Side-chain replacements in a nanobody against a bacterial DUF1844 protein

Target, a bacterial DUF1844 domain-containing protein: MVDEINEEKLFQILFLHLVYSFQNLAIMQLGKIVNPTTNKVEKDLVQAKNTIDILRMLREKTKGNLSKEESDLIEQVIYTLQLNYADEVEKESKENKESKESESTDEKQNS

Starting binder, a nanobody (VHH): QVQLQESGGGLVQPGGSLRLSCAASGTIYTPEAMGWYRQAPGKERELVASILYGILTSYAESVEGRFTISRDNVKNTLYLQMNSLKPEDTAMYYCRDEQFGSWGQGTQVTVSS

Computed backbone of the complex, before any changes:
């Protein structure tokens, strides 16, 4: 009985830790914090999307089995990460479009 | 980056109550650990209360039973409910993002007898 109560609390803590660990990985991959191993900002939007999808998978696989605290956290984490991901994708798209326009202008001048 | 702003400080009589708030702006994540610190004149800044994962709380012995730390994940706001205030609680109170070390500007709490 006591061990089962302690195990339930332990598993809540471990679930929260897991969600925060993936959030930390995703914000690093979004370029929002330095990589603590390299001390450099290392943006990788492909990896960021995969990390967010791992969280979405975790939410789906645990649906109906989460406490309010667990559910509130994973929902908030996914929501915030998705917004930041969309913003970074838009920034990258604008940068690529601007580069293509500059290259086209240079080619017209040379020709 | 993340900017933390405390509020809710003020002057209060012994035995009174105050509720401090710490709002985060520019936040792109939910901090896993946050804390309240205080610094009285001429003293070192000391940890008053901490919260991990929004549920695991810890308190300095001097405030245990009188202060309650909590966090609203939706508003991304940290709170400190301070009850049964004593003159020795007089200090500048700061919130901190323990994950990345960001500090607020502080809010003054003065308990005068």
């Amino acid at each position: 009985m006591v061990d089962e109560i302690n195990e339930e609390k332990l598993f809540q803590i471990l679930f929260l830790h897991l969600v925060y660990s993936f959030q930390n990985l995703a914000i690093m991959q979004l370029g929002k914090i330095v990589n603590p191993t390299t001390n450099k900002v290392e943006k990788d939007l492909v990896q960021a999307k995969n990390t967010i999808d791992i969280l979405r998978m975790l939410r789906e696989k645990t649906k109906g089995n989460l406490s309010k605290e667990e559910s509130d956290l994973i929902e908030q984490v996914i929501y915030t990460l998705q917004l930041n991901y969309a913003d970074e994708v838009e920034k990258e798209s604008k940068e690529n479009k601007e580069s293509k326009e500059s290259e086209s202008t240079d080619e017209k001048q040379n020709s | 980056q993340v900017q933390l702003q405390e509020s809710g400080g003020g002057l209060v009589q012994p035995g009174g109550s105050l509720r401090l708030s710490c709002a985060a702006s520019g936040t792109i994540y939910t901090p896993e650990a946050m804390g309240w610190y205080r610094q009285a004149p001429g003293k070192e800044r000391e940890l008053v209360a901490s919260i991990l994962y929004g549920i695991l709380t810890s308190y300095a012995e001097s405030v245990e039973g009188r202060f309650t730390i909590s966090r609203d994940n939706v508003k991304n706001t940290l709170y400190l409910q301070m009850n049964s205030l004593k003159p020795e609680d007089t200090a500048m109170y700061y919130c901190r993002d323990e994950q990345f070390g960001s500090w607020g500007q502080g809010t003054q709490v003065t308990v005068s007898s």

The site is mostly helical. One stretch of the target contributes K9, Q12, I13, L16, H17, Y20, Q23, N24 and I27, a loop adds K32 and I33, and a second helical stretch contributes E69, D72, L73, Q76, V77, T80 and N84. In the starting design, CDR1 lies over target Y20, Q23 and I27, CDR2 covers the helix from Q12 to Y20, and CDR3 reaches N24, I27 and I33. Numbering runs sequentially along each chain and follows no antibody scheme.

All structures and changes in binding described here are computed, and none has been measured. Each trial makes a replacement in the binder and is compared with the parent sequence, meaning the best design up to that point.

Trial 1, E32P in CDR1, is predicted to improve binding. The glutamate lies against target Y20 and hydrogen-bonds to target N24, while proline keeps only the Y20 contact. Elsewhere, binder V74 gains contact with target D72, binder I28 loses target N84, and binder F100 loses target I27. Proline restricts the backbone, so it may hold the loop in a shape worth more than the lost hydrogen bond. E32P is carried forward.

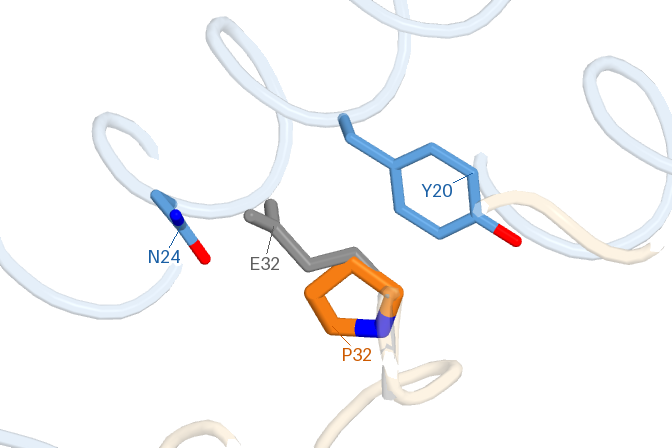
E32P beside target Y20 and N24, with the old side chain in gray, the new one in orange and target residues in blue. Dashes in these pictures mark polar contacts in a single prediction; the text goes by what most predictions agree on, which may be fewer bonds.

Trial 2, F100P in CDR3, scores far below the parent sequence. The phenylalanine rests against I33 in the target's loop, and with proline the model finds no reliable placement. Removing a large hydrophobic ring and constraining the CDR3 backbone could both contribute. F100 stays.

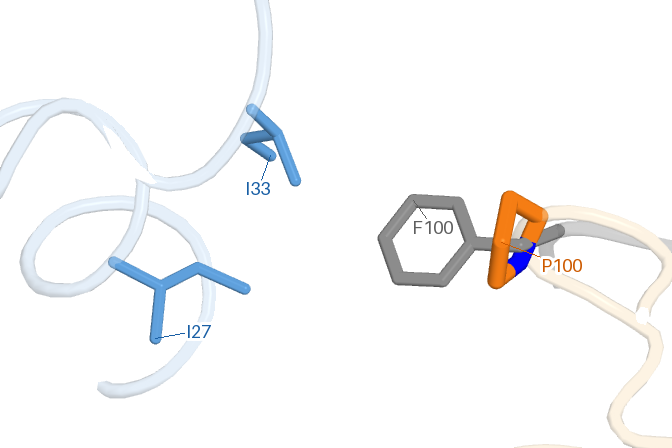
F100P with target I27 and I33.

In trial 3, the CDR1 replacement P31M is predicted to impair binding greatly. Proline and methionine each only graze target Y20, so the contacts do not explain the drop. One possibility is that this proline shapes the loop for the residues on either side, which a flexible methionine would do less well. P31 is retained.

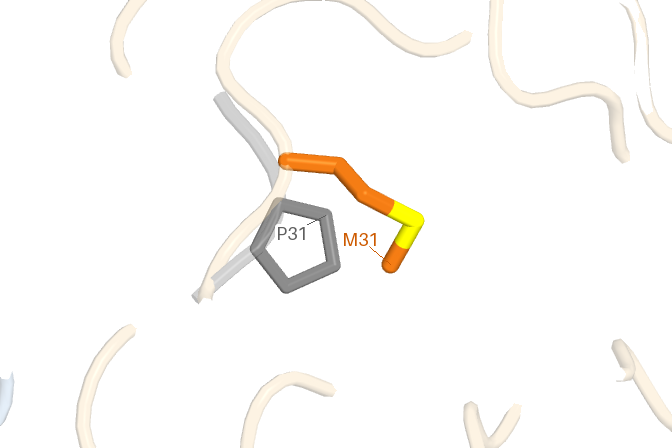
P31M, with no target residue near enough to be drawn.

Trial 4 makes S58K in CDR2, and predicted binding is essentially unchanged. Neither residue has a lasting contact with the target, which probably explains why the added length and positive charge matter so little. The parent sequence keeps its serine.

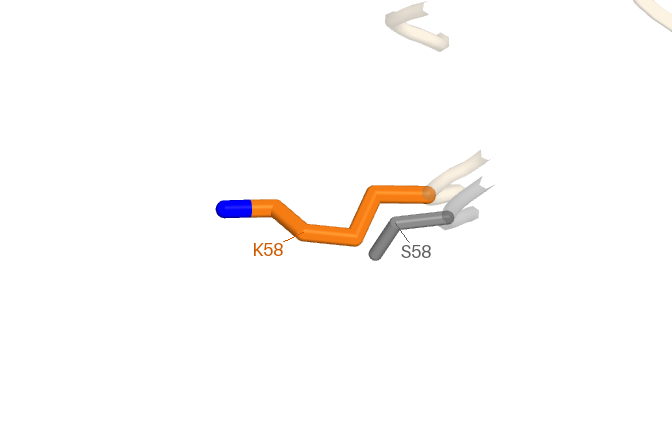
S58K, with no target residue within drawing range.

With T30N in CDR1, trial 5 falls far below the parent sequence. The threonine sits against target Y20 and L73, between the two helical stretches, and its backbone hydrogen-bonds to target Q23. The asparagine variant cannot be placed with confidence, so its contacts are unknown. Asparagine is more polar and lacks threonine's branch and methyl group, which plausibly makes it a poor neighbor for an aromatic ring and a leucine. The replacement is dropped.

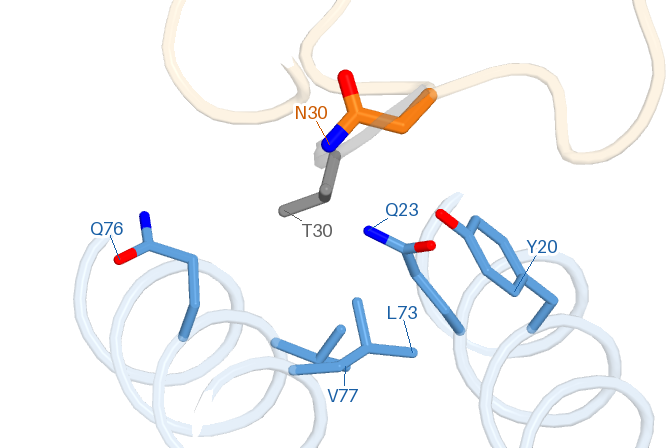
T30N among target Y20, Q23, L73, Q76 and V77.

Trial 6, Y29A in CDR1, brings a large predicted loss of binding. Alanine still touches target Q23 and I27, as the tyrosine does, and binder I28 gains a backbone hydrogen bond to target N84. A methyl group covers much less of those neighbors than an aromatic ring, however, and the smaller buried surface is the likely cost. Y29 remains.

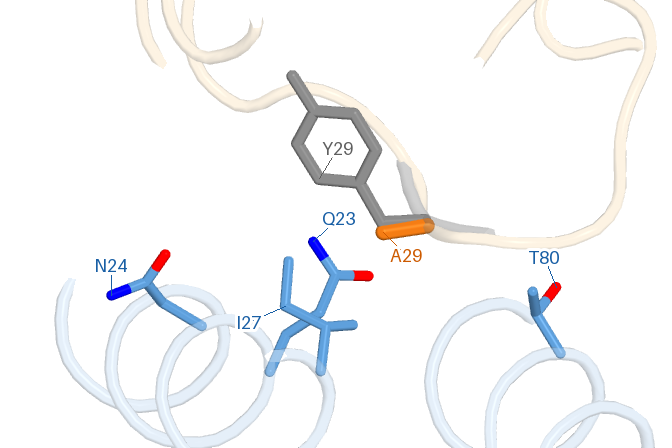
Y29A with target Q23, N24, I27 and T80.

Trial 7, T30I in CDR1, scores above the parent sequence. Isoleucine preserves the threonine's contacts with target Y20 and L73 and the backbone hydrogen bond to Q23, and it also reaches target Q76 and V77. Both side chains branch close to the backbone, but isoleucine has an ethyl group where threonine has a hydroxyl. It appears to fill the largely hydrophobic space between the helices more completely while keeping a similar shape. T30I joins E32P in the parent sequence.

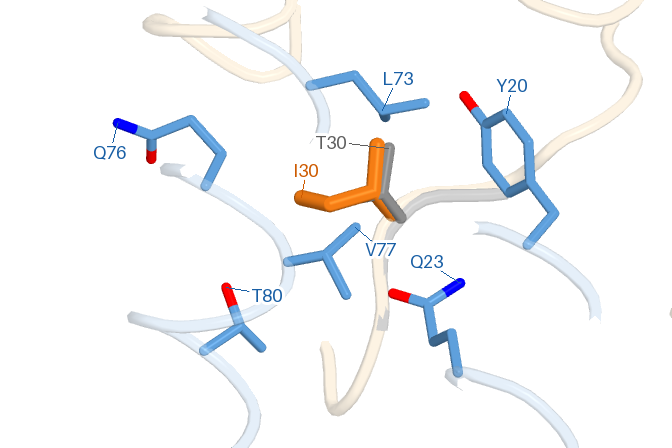
T30I among target Y20, Q23, L73, Q76, V77 and T80.

Trial 8 makes I30Y at the same position and is predicted to impair binding severely. Tyrosine retains the backbone hydrogen bond to target Q23 and the contacts with Q76 and V77, and it adds a hydrogen bond to target Q76 and contact with T80. It no longer lies against target Y20 or L73, and binder I55 and N73 both lose their interactions with target E69. The ring seems too long for the space that isoleucine occupies, and its new contacts do not make up for those it disrupts. I30 stays.

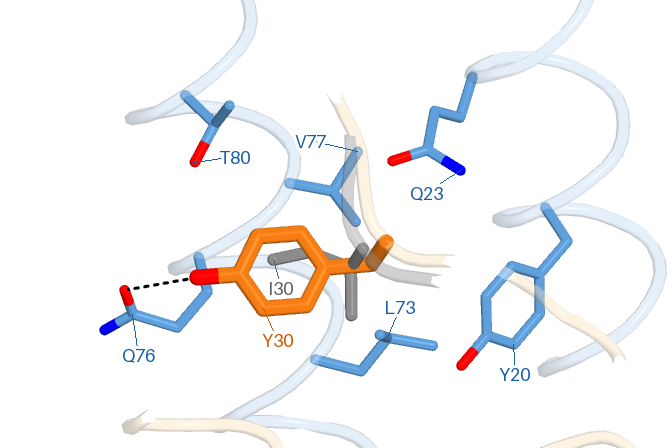
I30Y among target Y20, Q23, L73, Q76, V77 and T80.

In trial 9, Y53W in CDR2 scores below the parent sequence. The tyrosine lies across target I13, L16, H17 and Y20 and hydrogen-bonds to H17. Tryptophan gives up that bond and the L16 contact, although binder I55 picks up target I13. This patch apparently suits the size of tyrosine and the position of its hydroxyl better than it suits a bulkier aromatic group. Y53 is kept.

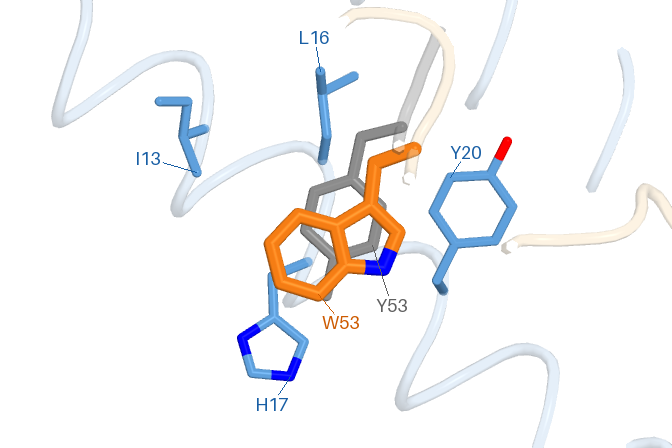
Y53W against target I13, L16, H17 and Y20.

Trial 10, Y29F in CDR1, is predicted to impair binding. Both rings contact target Q23 and I27, so the contacts leave the difference unexplained. The loss is smaller than with alanine, which suggests that the ring does part of the work and that the hydroxyl adds something, even though no hydrogen bond is seen for it. The tyrosine is retained.

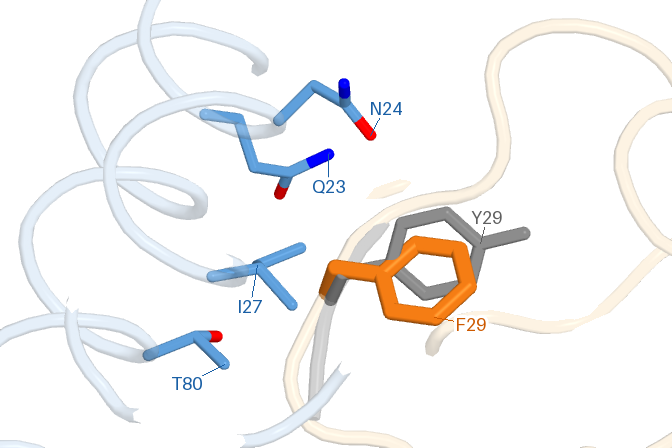
Y29F with target Q23, N24, I27 and T80.

Y29P, in trial 11, scores far below the parent sequence. Proline also remains in touch with target Q23 and I27, but like alanine it has no broad aromatic face, and it may bend the loop as well. Across these variants, the size and shape of the side chain seem to count for more than simply reaching the same neighbors. Y29 again stays.

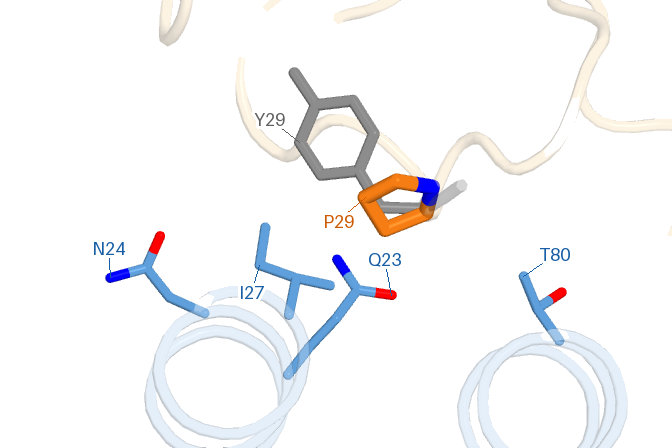
Y29P with target Q23, N24, I27 and T80.

Trial 12 makes P32K in CDR1 and scores about level with the parent sequence. Lysine contacts target Y20 as proline does, perhaps through the hydrocarbon part of its side chain. Binder I28 gains a backbone hydrogen bond to target N84 and binder F100 regains target I27, while binder I30 loses target Y20. These shifts may offset one another, and the result indicates that a rigid proline is not the only workable residue here. P32 stays in the parent sequence.

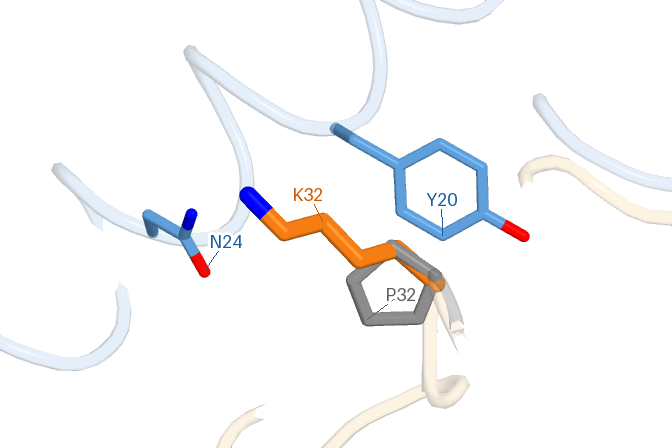
P32K beside target Y20 and N24.

In trial 13, predicted binding drops sharply with I55N in CDR2. The isoleucine lies against target Q12, L16 and E69, whereas asparagine only brushes E69. The hydrogen bond from binder N73 to target E69 also disappears, and new contacts of binder V74 with target Q76 and binder F100 with target I27 do not compensate. A polar amide is probably a poor cover for L16 and the hydrocarbon portions of its neighbors. I55 is kept.

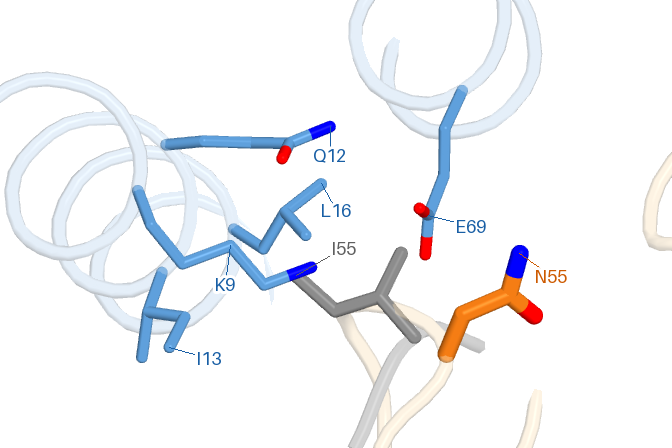
I55N with target K9, Q12, I13, L16 and E69.

Trial 14, P32V in CDR1, scores below the parent sequence. Valine maintains the contact with target Y20, binder I28 regains target N84, and the backbone of binder P31 forms a hydrogen bond to target Y20. These gains do not account for the outcome. Since flexible lysine is tolerated, lost rigidity is not a sufficient reason either, though valine's branch near the backbone may fit this loop less well. The replacement is not adopted.

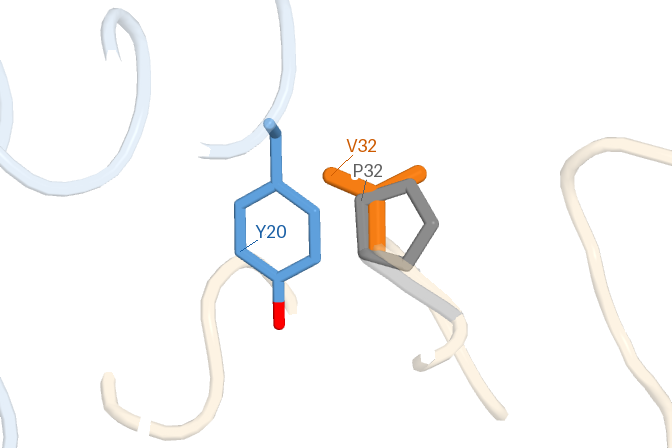
P32V beside target Y20.

Trial 15, G54L in CDR2, is predicted to impair binding greatly. The glycine makes only glancing contact with target E69. Leucine reaches target L16, but binder I55 loses its contact with target E69 and binder N73 loses its hydrogen bond to the same residue. A side chain here may crowd E69 away from its partners or disfavor a backbone turn that glycine makes easily. G54 remains.

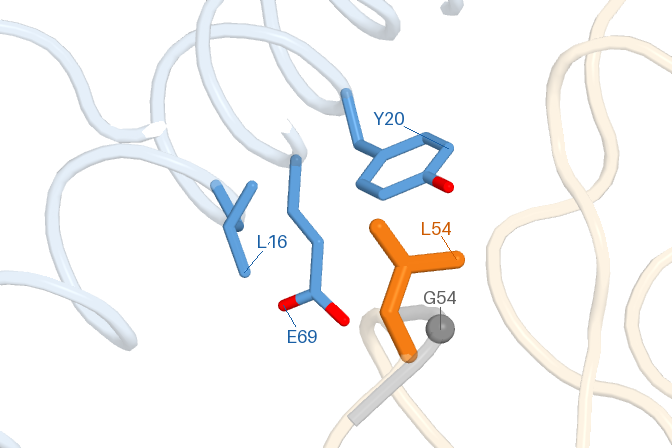
G54L with target L16, Y20 and E69.

With T27N in CDR1, trial 16 leaves predicted binding about the same. The threonine just skims target T80 and N84, and the asparagine forms a backbone hydrogen bond to N84. The position is at the edge of the interface, where a hydrogen bond probably gains little over one made with water. The parent sequence keeps T27.

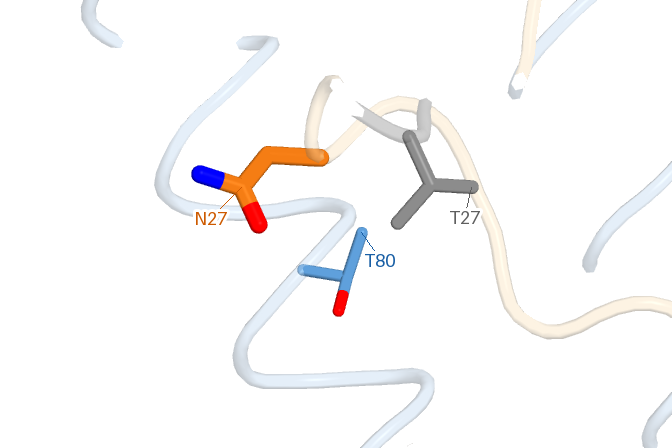
T27N beside target T80.

Trial 17, G54F in CDR2, scores below the parent sequence. Where glycine hardly meets the target, phenylalanine contacts target L16, E69 and L73. As with leucine, binder I55 and N73 lose their hold on target E69, and here binder I30 also loses target Y20. The ring's wider contact may explain why it costs less than leucine, but both side chains appear to displace more useful interactions. G54 is retained.

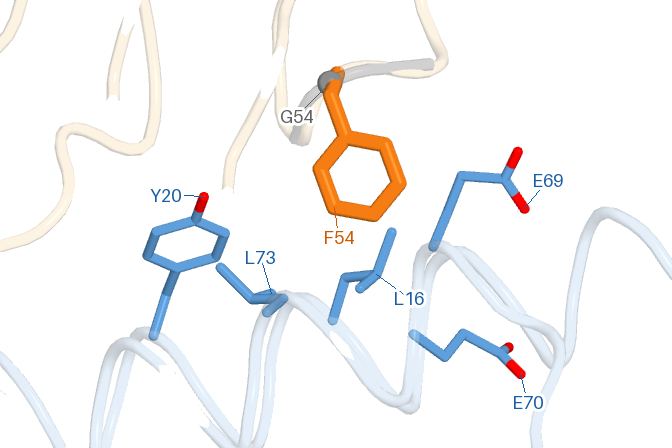
G54F with target L16, Y20, E69, E70 and L73.

The best design overall carries E32P and T30I. It scores far above the starting design, and its interface is predicted with moderate confidence.

Final sequence: QVQLQESGGGLVQPGGSLRLSCAASGTIYIPPAMGWYRQAPGKERELVASILYGILTSYAESVEGRFTISRDNVKNTLYLQMNSLKPEDTAMYYCRDEQFGSWGQGTQVTVSS

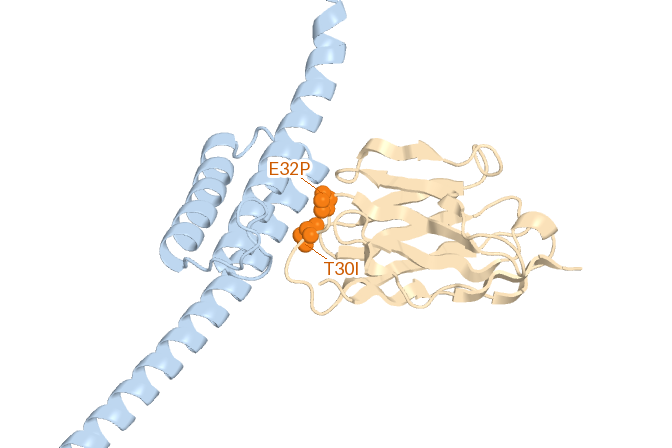
The whole final complex, with the target in pale blue, the binder in pale orange and the side chains of binder I30 and P32 as orange spheres.

Against this target, the predictions favor a binder whose CDR1 and CDR2 fit closely around target Y20 and bridge the two helical stretches. Binder position 30 does best with a medium-sized, branched hydrophobic side chain, isoleucine, which meets target Y20, L73, Q76 and V77 while its backbone bonds to Q23. Tyrosine is preferred at binder position 29, over target Q23 and I27, and at binder position 53, where it spans the helix and bonds to target H17. Binder position 55 favors hydrophobic isoleucine next to target L16, and phenylalanine at binder position 100 covers target I33, though only proline is compared with it.

The predictions also favor keeping binder P31 and G54, which have little direct contact and may set the shape and spacing of the loops. Proline and lysine serve about equally at binder position 32, while the replacements tried at binder positions 27 and 58 make little difference. The changes to avoid in the binder are asparagine at 30 or 55, larger rings at 30 or 53, loss of the ring or hydroxyl at 29, valine or glutamate at 32, and bulk at 54. Added contacts alone are a poor guide, and every variant seen to lose the hydrogen bond between binder framework N73 and target E69 is predicted to bind less well, although no trial tests that bond on its own.